Side-chain edits in a nanobody against an HTH hxlR-type protein

The target is an HTH hxlR-type domain-containing protein from Bacteroidota.

Target sequence: MKNNTNADEQEFTNQDFSDIVENNCPMTNTLKVIGGKWKLLILHAIMSECPARFGELKKKMKDITQTTLTAQLRELERDGILSRKIYAETPPKVEYKLTPLGETLVPVINTIIAWGNTYCKSNL

Starting nanobody, numbered sequentially along the chain: QLQLVESGGGLVQAGGSLRLSCTASGSIPPSGWFRQGPGKEREFVAYINEDGGGTYYADSVKGRFTISRDNAKNTLYLQMNSLKSEDTAVYYCAAETERGERSLVWGKGTRVTVSS

Predicted structure:
Amino acid sequence: MKNNTNADEQEFTNQDFSDIVENNCPMTNTLKVIGGKWKLLILHAIMSECPARFGELKKKMKDITQTTLTAQLRELERDGILSRKIYAETPPKVEYKLTPLGETLVPVINTIIAWGNTYCKSNL
Amino acid sequence: QLQLVESGGGLVQAGGSLRLSCTASGSIPPSGWFRQGPGKEREFVAYINEDGGGTYYADSVKGRFTISRDNAKNTLYLQMNSLKSEDTAVYYCAAETERGERSLVWGKGTRVTVSS
């Protein structure tokens, strides 16, 4: 293009390679689903108490806003990791639980936790 | 206590098609298929949500396999087209558990053998 006058004559630039790796890398695809500040924490909380109600998740995660928690849960549902169920009770009950696809993340999250425990003990 | 029974497995030639069924003893929750090939770990194949609007596939089967459900019959399906020898496995139906439990409910499996 105009700012890459030698693009046709050169191999991948560092920027082009980085873009391809990020778009096609299994790690990049994983981060699109569970990346960010909150999603792994939400999944960990649900692993410990499944199914989970919105109010209980909010209580466990004191620093998250209701708007953010709602958005994070809907993204995890959209990506097939969580299912949301509304029970016709008075008042209505809304629960989240891991789907069969979401359950495949449990060993991954447990490995991350195990590493984190080792790191914390090393920094006594 | 939900029970899942798979059927429809068998021997099929490469390039062929097969449809697996998973019949539930009651209303079938969000459910999926897993498979275990010879000497391999069990792996995810496909998942469908409760109303059928969301479907999800492992990359190895995208475009060849289709998951669907018939809630009136409490049945989950896996249509397998363009079968390859790599698809040889025992196929398991798996569903979300009842409230208060995290683990999945599993069927006993149905064997699919793809010959060349």

Every structure and outcome here comes from computation, and none reflects a measured affinity.

Step 1. In the starting design, the first baseline, binder Tyr56 hydrogen-bonds to the backbone of target Arg78, and binder Arg102 forms a salt bridge with target Glu103. What do Tyr56Arg and Arg102Thr do together?

Prediction: The variant ranks far lower, with no reliable docking. It removes an aromatic ring and a charge pair, and either loss could be responsible. The baseline stays, since only a higher-ranking variant replaces it.

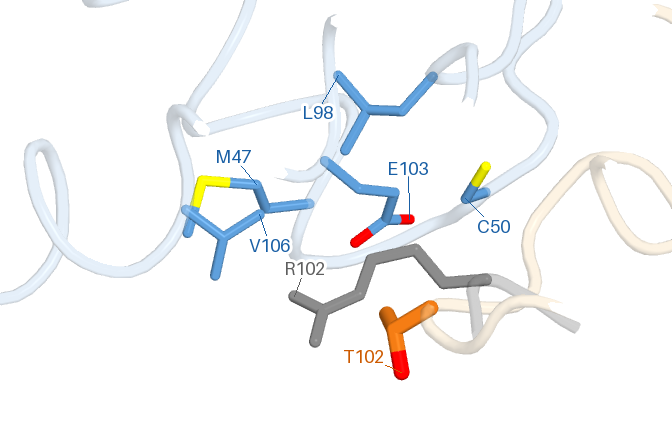
Arg102Thr overlaid on the baseline pose, with the old side chain gray, the new one orange, and target residues including Cys50 and Glu103 blue. Throughout, dashed lines are the polar contacts of just the one model drawn; the description keeps to bonds found in a majority of the models.

Step 2. Binder Tyr47 rests against target Gly80, Thr99, Pro100 and Leu101, while binder Arg99 pairs with target Glu95. How does Tyr47Asn with Arg99Gln fare?

Prediction: Predicted binding is greatly reduced, and the nanobody's placement becomes uncertain. Asparagine probably covers less surface than the ring, and glutamine lacks the charge, but their effects cannot be separated here.

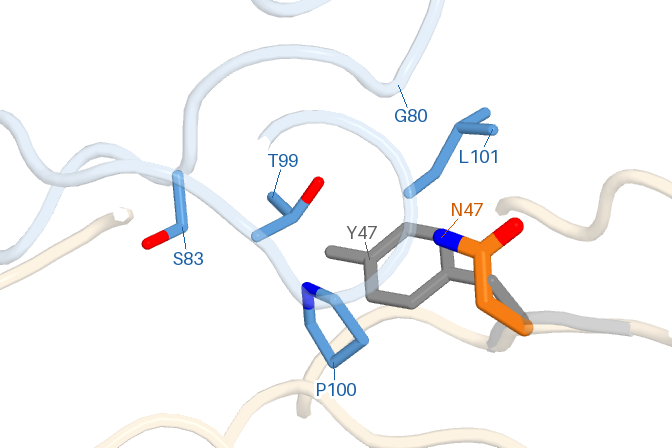
Tyr47Asn overlaid near target Gly80, Thr99, Pro100 and Leu101.

Step 3. Binder Pro30 only grazes target Ser83 and Pro100. What follows from Pro30Asp?

Prediction: Predicted affinity is much lower, and no convincing complex forms. So faint a contact explains little; proline's rigid ring may instead hold the binder loop in shape.

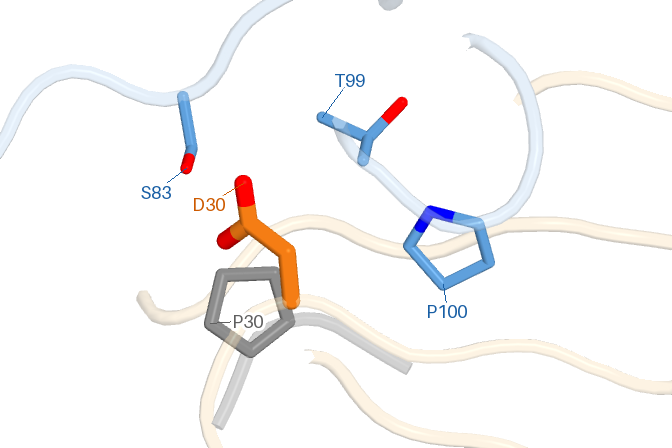
Pro30Asp overlaid near target Ser83, Thr99 and Pro100.

Step 4. Binder Ser31 brushes target Pro100, and binder Arg102 lies along target Cys50, Leu98 and Val106 while pairing with Glu103. What happens with Ser31Leu and Arg102Phe?

Prediction: This pair ranks far below the baseline and yields no dependable pose. Phenylalanine could suit the nonpolar neighbours but cannot keep the salt bridge, and leucine may crowd its site.

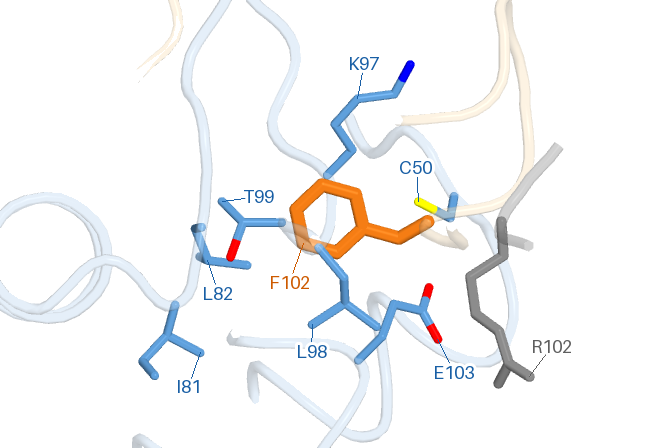
Arg102Phe overlaid near target Cys50, Leu98 and Glu103.

Step 5. Target Pro100 meets binder Tyr47 closely and binder Ala94 lightly. How does Tyr47Glu with Ala94Trp compare?

Prediction: Predicted binding is sharply reduced, leaving the arrangement unresolved. A charge on a largely nonpolar patch, a bulky ring in a small space, or both could account for it.

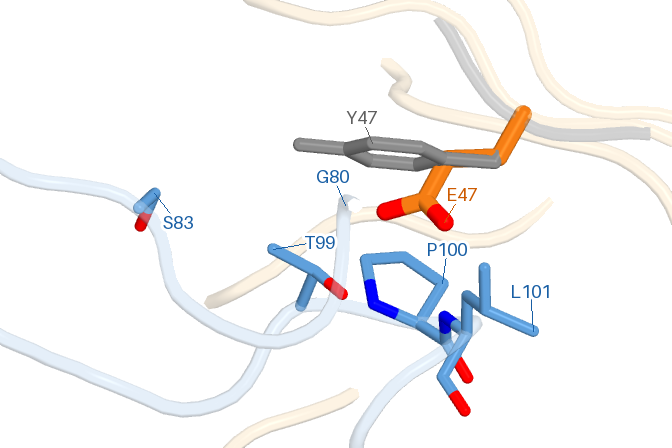
Tyr47Glu overlaid near target Gly80, Pro100 and Leu101.

Step 6. What does Tyr47Arg do alone, replacing the binder ring that covers target Pro100 and Leu101?

Prediction: It ranks much lower, without a settled pose. This isolates binder position 47 and suggests that a long, charged side chain cannot stand in for a flat aromatic face.

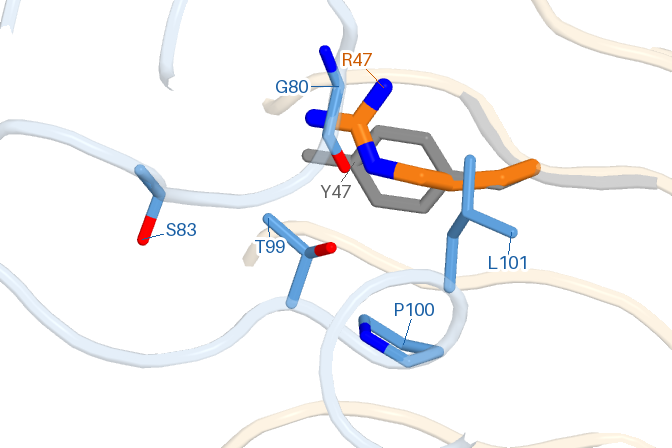
Tyr47Arg overlaid near target Gly80, Pro100 and Leu101.

Step 7. Binder Pro30 skims target Ser83 and Pro100, and binder Arg99 bridges to target Glu95. What is the effect of Pro30Asn with Arg99Lys?

Prediction: Predicted affinity is far lower, and the docking is unreliable. Lysine keeps the positive charge, so the cause may be the missing proline, the loss of arginine's broad hydrogen-bonding tip, or both.

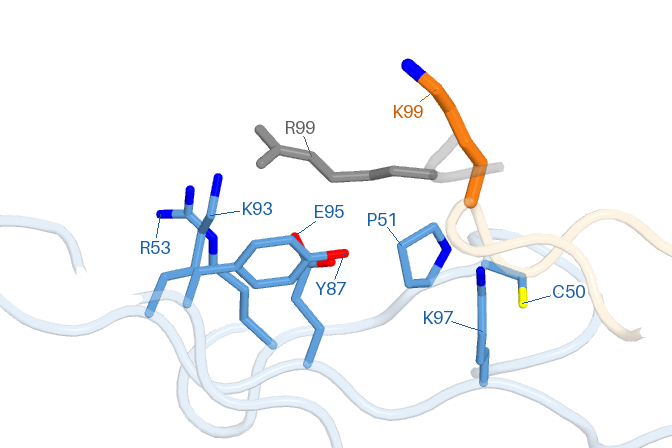
Arg99Lys overlaid near target Pro51, Lys93 and Glu95.

Step 8. Besides pairing with target Glu95, binder Arg99 touches target Pro51 and sits near the like charge of target Lys93. Where does Arg99Ser rank?

Prediction: Far below the baseline, with no trustworthy placement. Arginine's reach and salt bridge apparently outweigh any repulsion from the nearby lysine.

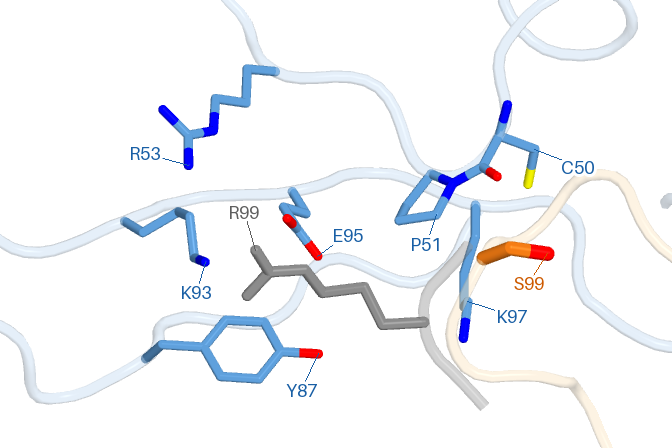
Arg99Ser overlaid near target Pro51, Lys93 and Glu95.

Step 9. Binder Gly54 has no lasting contact with the target, and binder Ser103 just reaches target Glu103. What do Gly54Arg and Ser103Pro do?

Prediction: Predicted binding is improved, and both edits enter the baseline. Binder Arg54 lies against target Arg78 and hydrogen-bonds to its backbone, while binder Pro103 makes no steady contact. Elsewhere, binder Glu96 gains a salt bridge with target Lys97 as binder Thr97 loses its backbone bond there. Binder Arg102 trades contact with target Leu98 for a hydrogen bond to the backbone of target Met47. The gain may come from arginine's reach or from proline reshaping the loop.

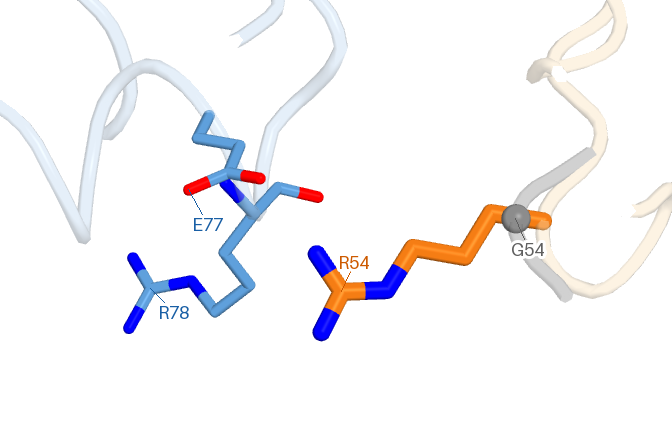
Gly54Arg beside target Glu77 and Arg78.

Step 10. Binder Arg102 now links the backbone of target Met47 with the side chain of target Glu103. How does Arg102His fare?

Prediction: The variant ranks far lower and cannot be placed reliably. Histidine is shorter and mostly neutral, so it probably cannot span the same partners. The earlier threonine and phenylalanine also lack arginine's length and charge.

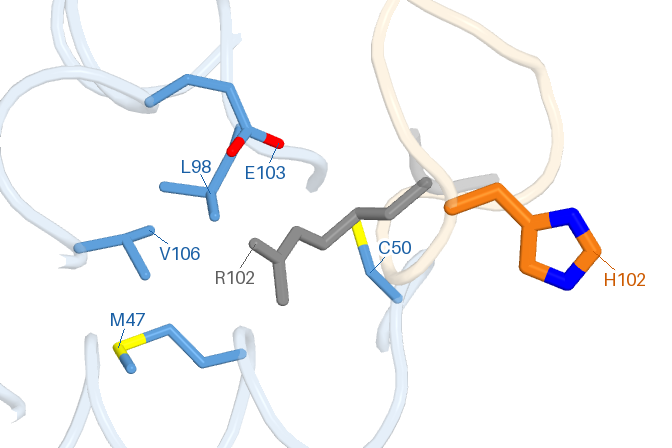
Arg102His overlaid near target Met47, Cys50 and Glu103.

Step 11. Binder Gly100 makes glancing contact with target Cys50, Pro51 and Lys97. What follows from Gly100Ile?

Prediction: Predicted binding is greatly reduced, with no clear pose. A branched side chain may not fit here, or the loop may need backbone angles that glycine adopts easily.

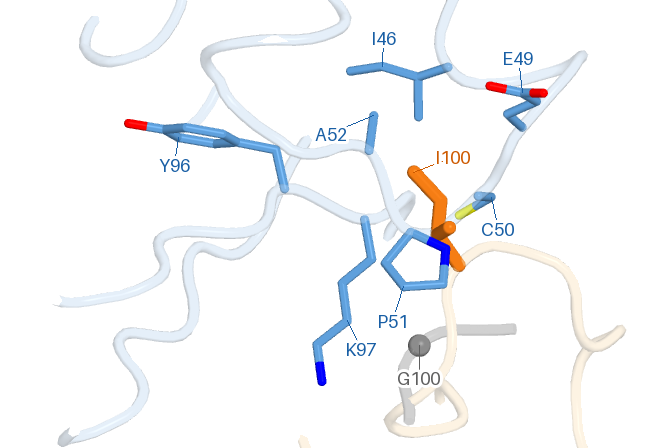
Gly100Ile overlaid near target Cys50, Pro51 and Lys97.

Step 12. Binder Thr97 now only brushes target Lys97, and binder Pro103 has no regular partner. What happens with Thr97Gly and Pro103His?

Prediction: Predicted affinity is higher, and both edits are carried forward. The backbones of binder Gly97 and Glu98 hydrogen-bond to target Lys97, while binder His103 finds no steady contact. Binder Glu50 pairs with target Lys85, and binder Arg99 meets target Tyr87. In exchange, binder Glu96 loses its bridge to target Lys97 and its contact with Pro100, and binder Arg102 no longer packs against target Glu103. Glycine may let the backbone settle closer, though removing proline could also help.

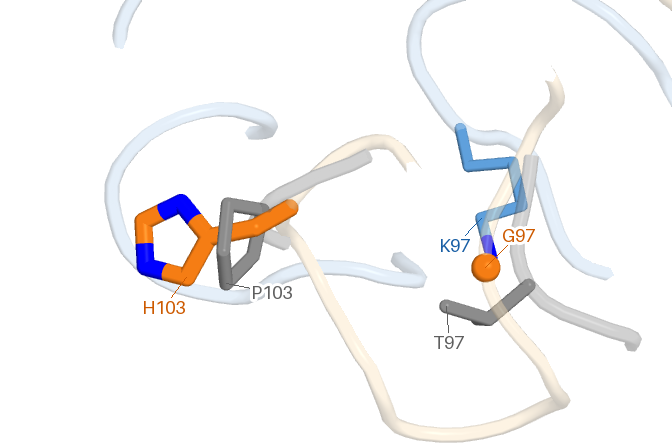
Thr97Gly and Pro103His, shown with target Lys97.

Step 13. Binder Leu104 nestles against target Pro100 and Glu103. Where does Leu104Phe rank?

Prediction: Much lower, with the complex left uncertain. Both side chains are hydrophobic, so the larger, stiffer ring probably has the wrong shape for this spot.

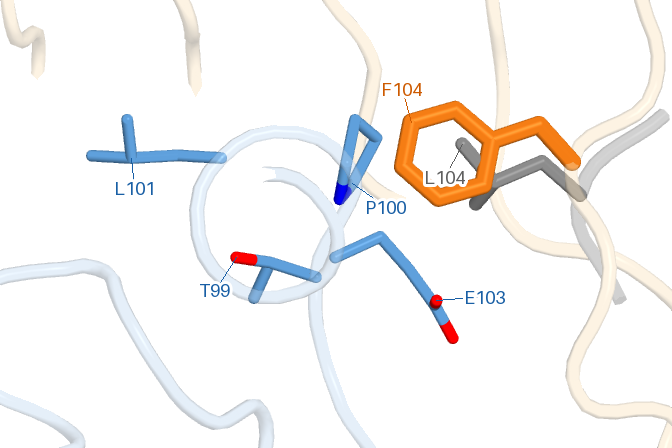
Leu104Phe beside target Pro100 and Glu103.

Step 14. Binder Ile28 makes no consistent contact with the target. What does Ile28Thr do?

Prediction: It ranks higher and joins the baseline. Binder Thr28 likewise has no steady partner, and binder Arg54 loses its hydrogen bond to the backbone of target Arg78. The contacts do not explain the gain.

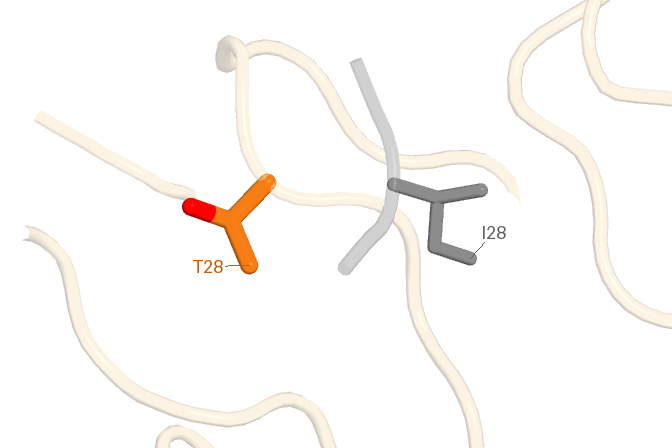
Ile28Thr, with the old binder overlaid on the new pose and no target residue close enough to draw.

Step 15. Binder Arg99 now lies against target Tyr87 and pairs with target Glu89 and Glu95, while binder Leu104 still meets target Pro100 and Glu103. How does Arg99Asn with Leu104Thr compare?

Prediction: Predicted binding is reduced, so neither edit is kept. Binder Asn99 has no lasting contact, whereas binder Thr104 touches target Pro100 and hydrogen-bonds to Glu103. Binder Tyr56 gains packing against target Arg78, but binder Glu96 loses a salt bridge with target Lys85, and binder Glu98 and Glu101 lose backbone bonds to target Lys97. Losing the arginine plausibly loosens the loop, in keeping with step 8, though threonine may contribute.

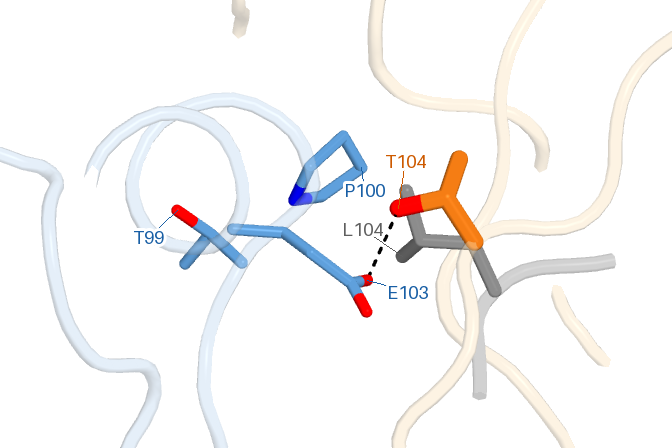
Leu104Thr beside target Thr99, Pro100 and Glu103.

Step 16. Binder Ala94 now sits against target Pro100, and binder Gly100 grazes target Cys50 and Pro51. What is the effect of Ala94Gly with Gly100Ile?

Prediction: Predicted affinity is far lower. Binder Gly94 loses contact, and binder Ile100 only skims target Cys50. The salt bridges from binder Glu96 to target Lys85 and from binder Arg99 to target Glu89 disappear, as does the backbone bond from binder Glu98 to target Lys97. Gly100Ile was costly alone and may be enough to explain this.

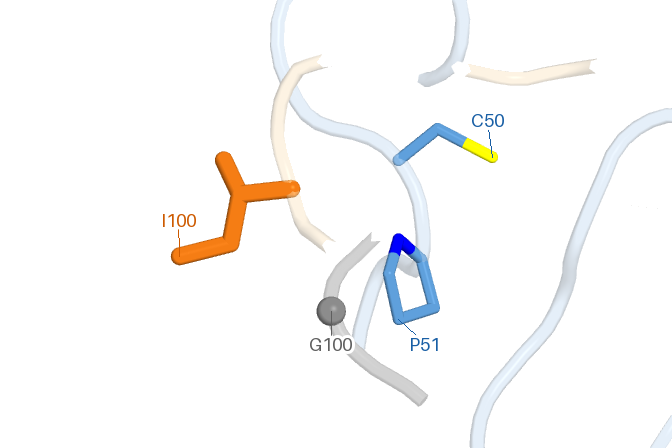
Gly100Ile beside target Cys50 and Pro51.

The best design is the baseline from step 14, which ranks far above the start. It carries Ile28Thr, Gly54Arg, Thr97Gly and Ser103His, the last by way of proline.

Final sequence: QLQLVESGGGLVQAGGSLRLSCTASGSTPPSGWFRQGPGKEREFVAYINEDGGRTYYADSVKGRFTISRDNAKNTLYLQMNSLKSEDTAVYYCAAEGERGERHLVWGKGTRVTVSS

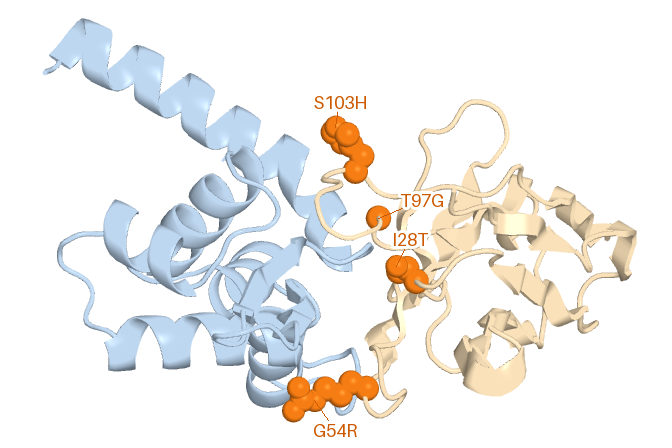
The whole final complex, with the target pale blue, the binder pale orange, and side chains that differ from the start as orange spheres.

The predictions favor a binder that covers target Pro100 and Leu101 with closely fitting aromatic and nonpolar side chains, here Phe34, Phe44, Tyr47, Ala94 and Leu104. Single edits support keeping the ring at binder position 47 and preferring leucine to phenylalanine at 104. Beside this patch, binder Tyr56 hydrogen-bonds to the target backbone at Arg78 and Gly80, and binder Arg54 rests on target Arg78.

Around that patch, they favor complementary charges: binder Arg99 facing target Glu89 and Glu95, and binder Glu50 and Glu96 facing target Lys85. They also favor a loop that offers its backbone to target Lys97, with glycine at binder position 100 and perhaps 97. Binder Pro30 and Arg102 seem worth keeping, although neither is among the final model's steady contacts. The predictions disfavor charge at binder position 47, short neutral side chains at 99, and added bulk at 100 or 104.